Engineer: The target is a DUF4242 domain-containing protein from Arenimonas sp. SCN 70-307, possibly just one domain of it.

Target sequence: MPQYLIEREIPGAGSMSGEQLRDASRHSNDVLAQLGPEIQWVHSYVAGDKIYCVYNAPSEDLIRSHAEKSGFPANRITPVSAVINPATAK

Starting nanobody: QVQLVESGGGLVQAGDSLRLSCAASGRTDSIYFMGWFRQAPGKERERVASIIITLDLTDYADSVKGRFTISRDNAKRTLYLQMNTLKPEDTAVYYCAAKGPRGLKYWGQGTQVTVSS

Here is the predicted structure of the unmutated complex.
């Protein structure tokens, strides 16, 4: 299944409280439940004025549908070519 | 199809306060971002304050922190900027802006704020 990196422009994202992050996550999960099992949220990085999300989905269209229903931006959606880590060197 | 209309600008003395309003109309149900931007003569437009509606998350430029407060009234679809302790450096045209999830941006026509020493 294809994987995508989504950049979301969220001024003040890096200053969000734990409660704000939990509420945002719960809201995202509610929308994902409405869209069905073909779109899967892997994790996100919240840093500076952006949230960087990693999703598995069959297409960008489903990622844009999640953004539209959740009210979160999807400013840039990029197919992930590879994921590397220290073990990739072996 | 979002219309934004600013009001509340004017000429004031340094140290005074002003409250700007931005009335939003049209198809506002998809808007995730609203904010105030300003542009002084000969300068680039800069973000002053913003709110992510879905998160109720506010953010401010360093130059206005502690002096300006952004807020909105969901029922009236109105964005406010309370500007306290105004300085001559705050003189600019202030614009209301909104963004939808697909990256569409909407701008108001602007309202002039002039702060004399």
């Amino acid at each position: 299944m294809p994987q995508y990196l989504i950049e979301r422009e969220i001024p003040g994202a890096g200053s969000m409280s734990g409660e704000q992050l939990r509420d945002a996550s719960r809201h995202s999960n509610d929308v994902l439940a409405q869209l069905g099992p073909e779109i899967q949220w892997v994790h996100s990085y919240v840093a500076g004025d952006k949230i960087y999300c990693v999703y598995n989905a069959p297409s960008e269209d489903l990622i844009r549908s999640h953004a539209e229903k959740s009210g979160f931006p999807a400013n840039r959606i990029t197919p992930v070519s590879a994921v590397i880590n220290p073990a990739t060197a072996k | 199809q979002v219309q934004l209309v600013e009001s509340g600008g004017g000429l004031v003395q340094a140290g005074d306060s002003l409250r700007l309003s931005c009335a939003a109309s049209g198809r506002t149900d998809s808007i995730y971002f609203m904010g105030w931007f300003r542009q002084a003569p000969g300068k680039e437009r800069e973000r002053v304050a913003s709110i992510i509606i879905t998160l109720d998350l506010t953010d401010y430029a360093d130059s206005v922190k502690g002096r300006f407060t952004i807020s909105r009234d969901n029922a009236k679809r109105t964005l406010y900027l309370q500007m306290n302790t105004l300085k001559p450096e705050d003189t600019a045209v202030y614009y209301c802006a909104a963004k939808g999830p697909r990256g569409l941006k909407y701008w108001g026509q602007g309202t002039q704020v002039t702060v004399s020493s």

Numbering is sequential along each chain, with no antibody scheme. Where is the site?

Analyst: It spans the target loops around I10 and F72, plus neighbouring helices and strands. The binder's CDR2 lies against the target's I10, P11, G12, M16, A24, G71 and F72, while CDR1 reaches P73 and CDR3 reaches E68. All structures and binding changes here are computed, not measured in a lab.

Engineer: Can S50L with L57K, both in CDR2, be regarded as beneficial?

Analyst: No, it is predicted to be very detrimental, and no reliable pose emerges. Binder S50 grazes target P11, and L57 rests on target G12 and M16. Lysine may suit that nonpolar patch poorly.

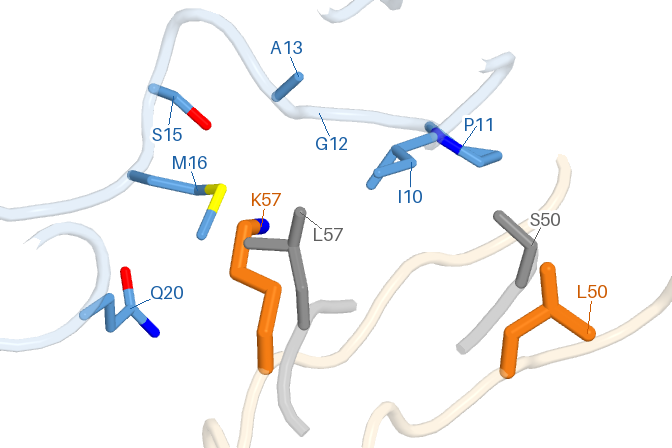
L57K and S50L near target P11, G12 and M16, with old side chains gray, new ones orange and target residues blue. In every panel, a dashed line is a polar contact in that particular model; the text counts only contacts that most of the models share.

Engineer: How would L57G, D59I and CDR3's P101K change engagement?

Analyst: They weaken predicted engagement sharply, leaving the pose uncertain. Glycine removes the side chain covering target G12 and M16, a plausible cost. But D59, on target P11 and G12, and P101, on target E68, change too.

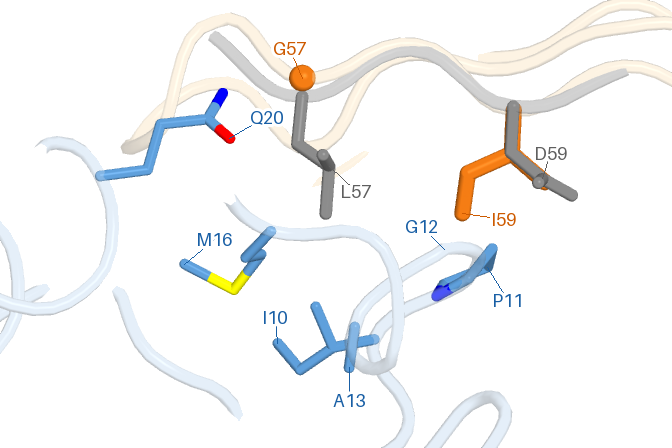
D59I and L57G laid onto the earlier pose, near target P11, G12 and M16.

Engineer: Is F33W in CDR1 with T54I in CDR2 an upgrade?

Analyst: No, a large predicted downgrade, without a dependable pose. Binder F33 brushes target P11, and T54 hydrogen-bonds to the backbone of target G71. Isoleucine cannot make that bond, and both replacements add bulk, but the cause is unresolved.

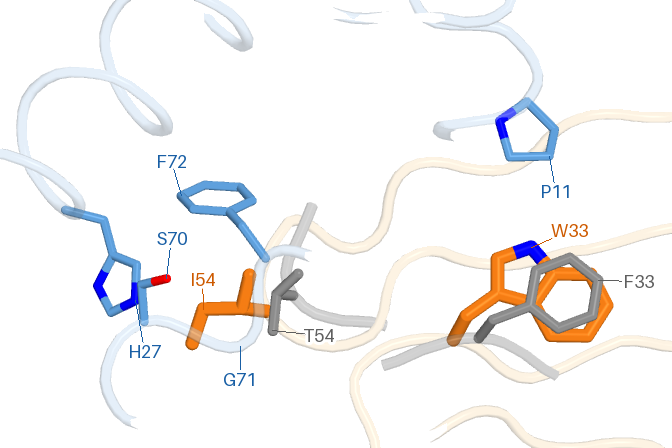
T54I and F33W near target P11, G71 and F72.

Engineer: Is the effect of Y32N, T54V and L57F on affinity positive, negative or null?

Analyst: Strongly positive in the prediction, so this variant becomes the current lead. Binder N32 still touches target P73. V54 gives up the hydrogen bond but keeps target G71 and F72 and adds H27. F57 extends from target G12 and M16 to I10 and Q20, while binder L55 leaves I10 and M16. Binder K99 gains a salt bridge with target E9. Broader nonpolar coverage may help, though no replacement earns the credit alone.

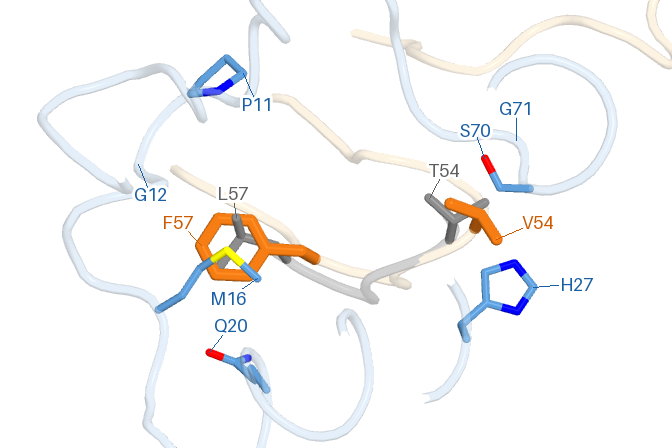
L57F and T54V near target M16, Q20, H27 and G71.

Engineer: What would you expect from I31V, L55I and F57Y on that lead?

Analyst: Expect much weaker binding, with no trustworthy pose. Binder I31, in CDR1, has no steady contact, whereas L55 lies on target A24 and F72 and F57 covers the M16 patch. That suggests the CDR2 replacements matter more.

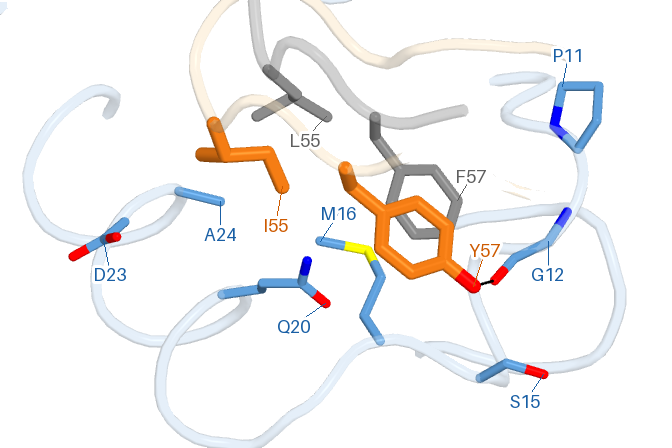
F57Y and L55I near target M16, Q20 and A24.

Engineer: Can L55I and F57Y alone be regarded as beneficial?

Analyst: No, they are again predicted to be very detrimental, with the pose unresolved, so the loss does not require I31V. Isoleucine branches closer to the backbone and tyrosine adds a hydroxyl. This lead may not accommodate one or both.

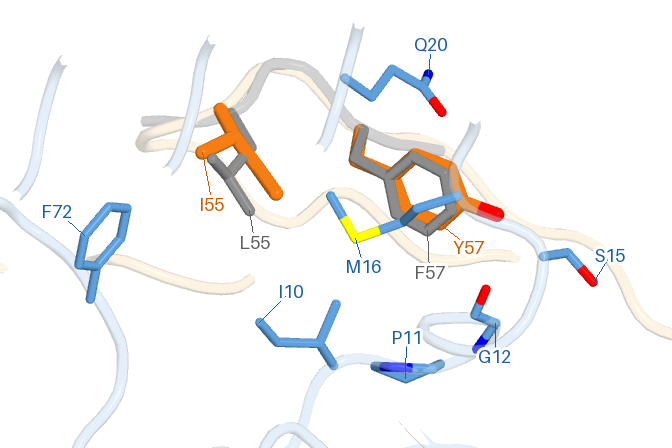
F57Y and L55I laid onto the earlier pose, near target I10, M16 and F72.

Engineer: How would N32V with I52Y change engagement?

Analyst: It greatly weakens modelled engagement, and no clear pose forms. Binder N32 touches target P73, and I52, in CDR2, sits against target I10 and P73. Losing the amide or fitting the tyrosine could be responsible.

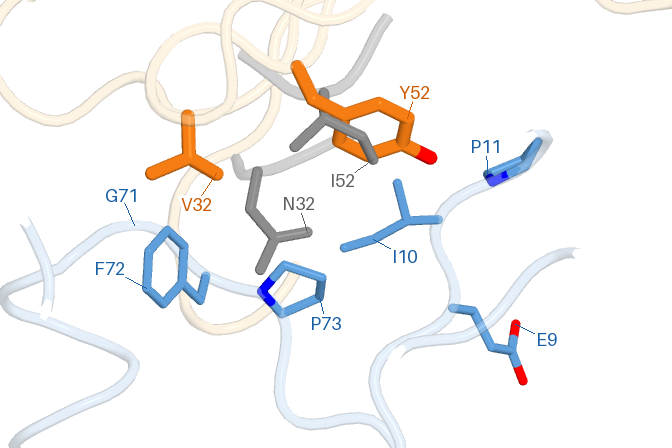
I52Y and N32V near target I10 and P73.

Engineer: Is F33I with L55I an upgrade?

Analyst: No, a steep predicted downgrade. Binder F33 rests on target P11, whereas I33 only skims target E9 and P73. I55 keeps target A24 and F72, and binder N32 adds G71. These modest shifts hardly explain so large a drop.

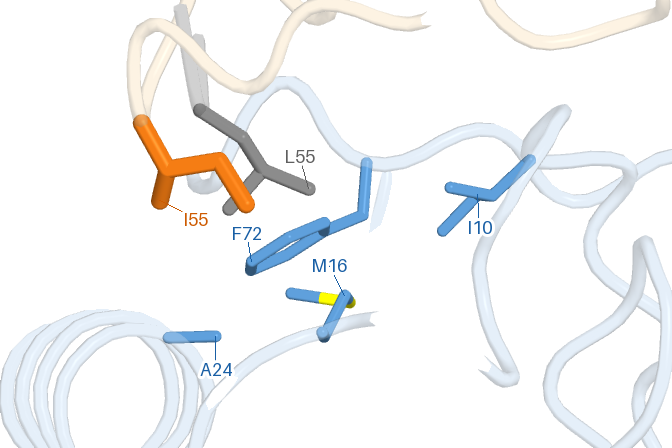
L55I near target A24 and F72.

Engineer: Is the effect of I52L with P101S positive, negative or null?

Analyst: Positive for predicted affinity, and this becomes the current lead. Binder L52 keeps target I10 and trades P73 for F72. S101 lightly touches target E68, P73 and A74, where proline had no steady contact in the previous lead. Binder N32 now hydrogen-bonds to the target's G71 backbone, and F33 adds I10 and P73. Leucine's shape or serine's flexibility may let the loops settle better.

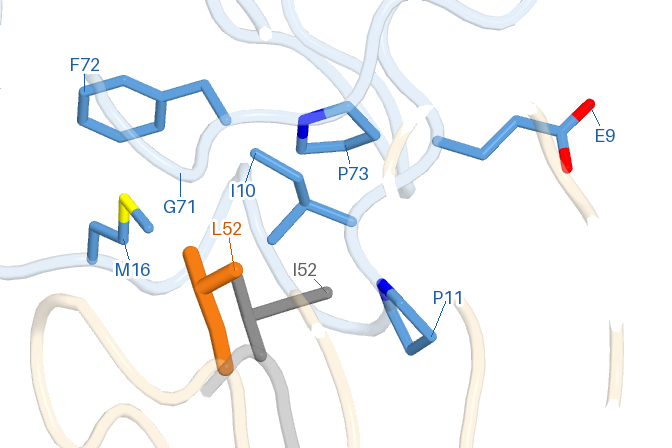
I52L near target I10, F72 and P73.

Engineer: What would you expect from S50I with D59M?

Analyst: Expect weaker binding, so the lead stays. Binder I50 presses more fully on target P11 than serine does, and M59 keeps aspartate's contacts with target P11 and G12. The contacts don't explain the loss, but extra hydrophobicity here brings no predicted reward.

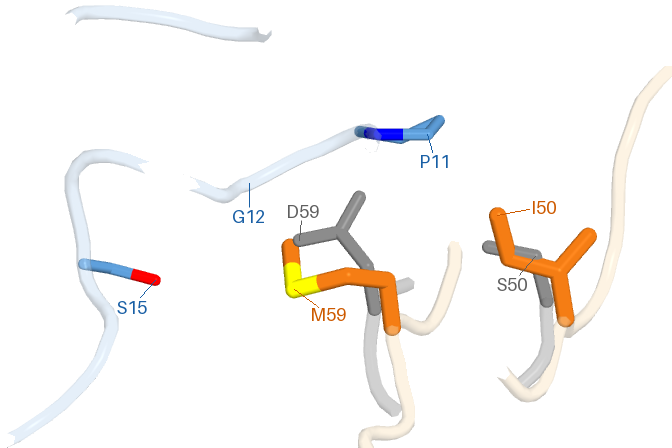
D59M and S50I near target P11 and G12.

Engineer: Can V54N with F57V be regarded as beneficial?

Analyst: No, it is predicted to be highly detrimental. Binder N54 hydrogen-bonds to the target's S70 backbone but gives up valine's packing on H27, G71 and F72. The smaller V57 no longer reaches target Q20. Binder L52 also loses target F72, and the K99 salt bridge disappears. One new hydrogen bond apparently cannot repay all that.

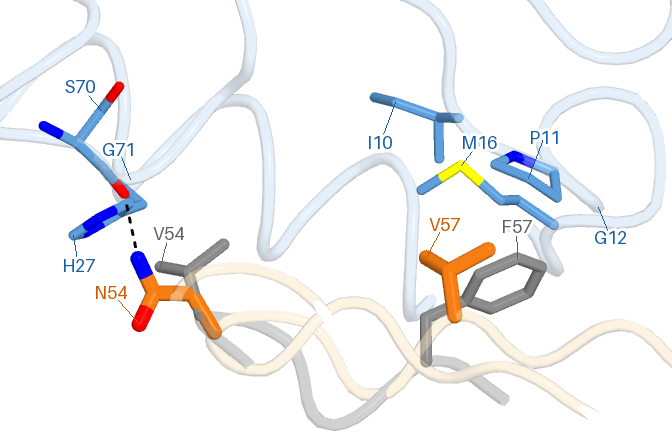
F57V and V54N near target M16, H27, S70 and G71.

Engineer: How would L52R with L55F change engagement?

Analyst: It weakens predicted engagement severely, with no credible pose. Binder L52 sits on target I10 and F72, an unpromising place for a charge. L55 now fits against target D23, A24, H27 and F72, where a ring might crowd the helix.

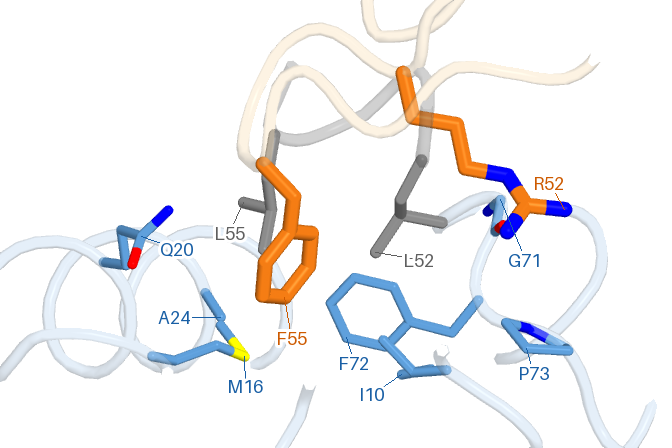
L55F and L52R near target I10, A24 and F72.

Engineer: Is L55I with F57Y an upgrade on the current lead?

Analyst: No, more of a sidegrade in the prediction, and it is not kept. Binder I55 holds the target helix but releases F72. Y57 loses target I10 and gains a hydrogen bond to the G12 backbone. The pair that was so costly earlier is tolerated once I52L and P101S are present.

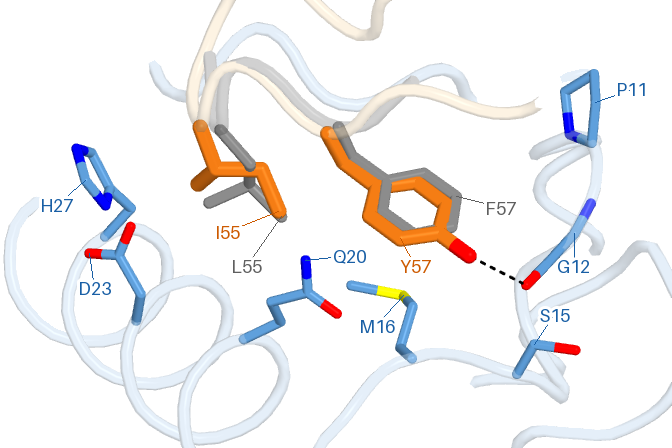
F57Y and L55I near target G12, M16, D23 and H27.

Engineer: And is the effect of F33I with L55I on this lead positive, negative or null?

Analyst: Positive, by prediction, making this the current lead. Binder I33 keeps only target I10, dropping P11 and P73, and I55 keeps D23, A24 and H27 without F72. Meanwhile binder N32 settles against target G71 and P73, and S101 forms a backbone-to-backbone hydrogen bond with target A74, although binder R102 loses a salt bridge to E68. That hydrogen bond may help explain the reversal, since the earlier lead's proline has no backbone NH to donate.

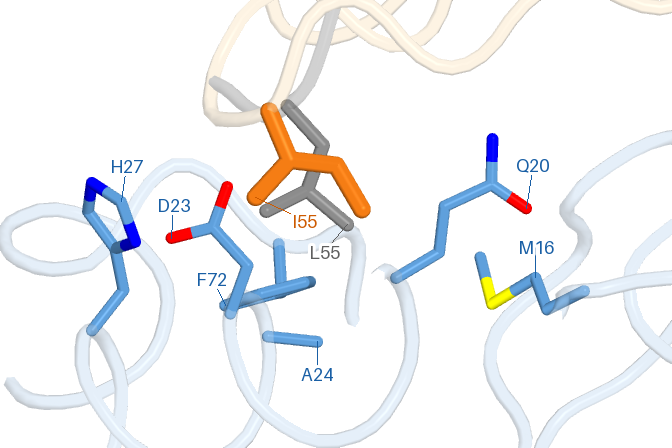
L55I near target D23, A24 and H27.

Engineer: What would you expect from S50G, L52D and F57I?

Analyst: Expect far weaker binding and no settled pose. The replacements remove the side chain on target P11, put a charge against target I10 and F72, and take the ring off the M16 patch. Any of these could hurt.

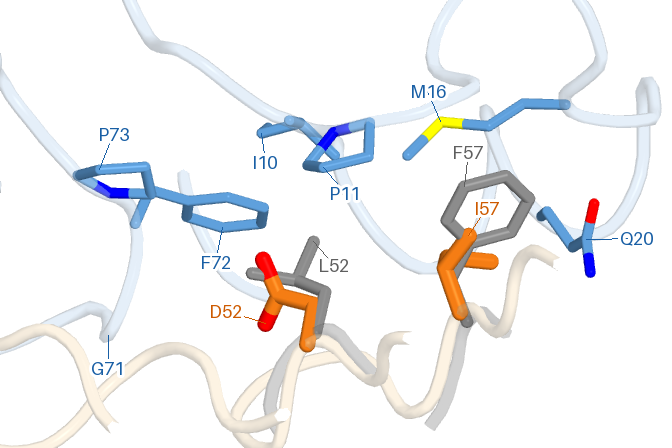
F57I and L52D laid onto the earlier pose, near target I10, M16 and F72.

Engineer: Can L52W with S101A be regarded as beneficial?

Analyst: No, it is predicted to be inconsequential, and the lead stays. Binder W52 keeps target I10 and F72, adds the target's M16, A24 and I51, and hydrogen-bonds to the G71 backbone. However, binder N32 loses its own bond there, and V54 leaves G71 and F72. A101 touches target E68 in place of the A74 bond, and R102 regains its salt bridge. Gains and losses seem to cancel.

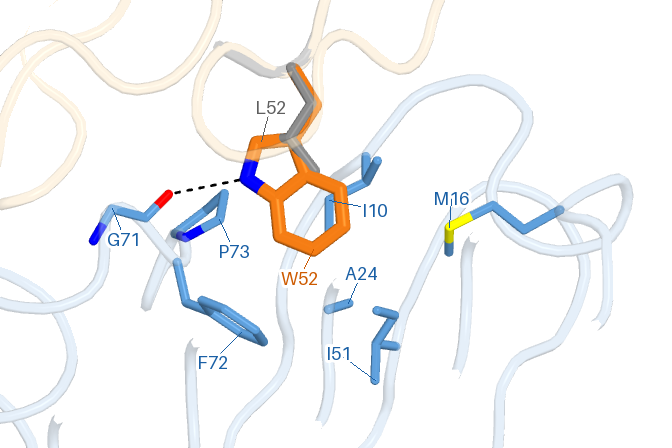
L52W near target I10, M16, A24, I51 and F72.

Engineer: How would F57E with D59N change engagement?

Analyst: It weakens computed engagement drastically, leaving no convincing pose. Glutamate puts a charge where the ring covers target I10, G12, M16 and Q20. That seems likelier to hurt than the conservative D59N beside target P11 and G12, though neither is isolated.

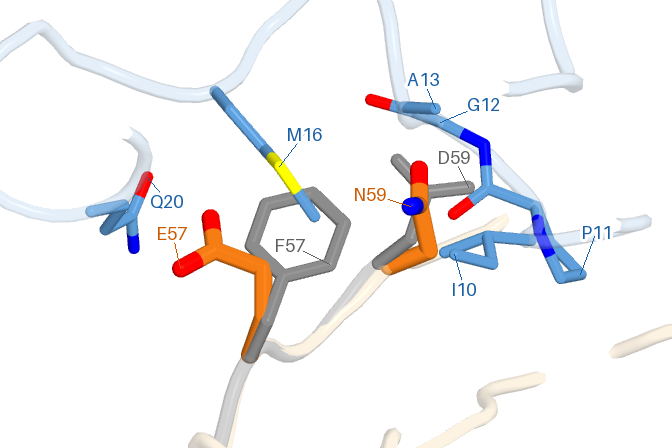
F57E and D59N laid onto the earlier pose, near target I10, G12 and M16.

Engineer: Which design comes out best overall?

Analyst: The one carrying Y32N, F33I, I52L, T54V, L55I, L57F and P101S. It is predicted to bind far better than the start, with a confidently modelled interface.

Final sequence: QVQLVESGGGLVQAGDSLRLSCAASGRTDSINIMGWFRQAPGKERERVASILIVIDFTDYADSVKGRFTISRDNAKRTLYLQMNTLKPEDTAVYYCAAKGSRGLKYWGQGTQVTVSS

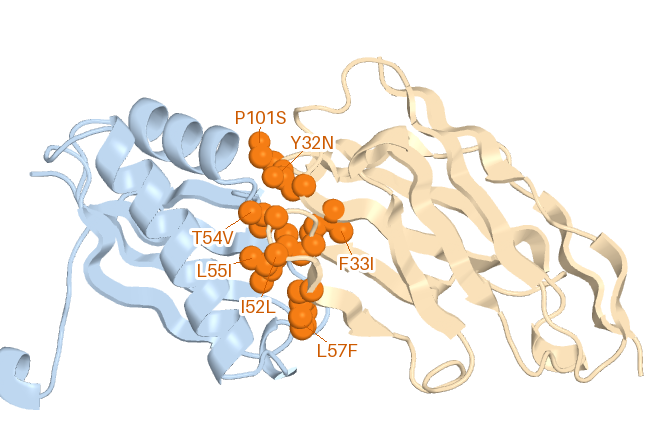
The whole final complex, target pale blue and binder pale orange, with side chains that differ from the start as orange spheres.

Engineer: So what does this target want from a binder?

Analyst: The predictions favor a nonpolar CDR2 face: leucine at 52 on target I10 and F72, valine at 54 on H27, G71 and F72, isoleucine or leucine at 55 along the A24 helix, and phenylalanine at 57 across I10, G12, M16 and Q20. Polar contacts border it, with binder N32 bonding to the target's G71 backbone, S101 to the A74 backbone, and K99 pairing with E9. Binder S50 and D59 are best left as they are beside target P11.

The predictions disfavor variants with a charge at binder 52 or 57, a smaller side chain at 57, or asparagine at 54, although each came with other replacements. Extra contacts alone promise little, and context matters: F33I with L55I is predicted to help only once I52L and P101S are in place.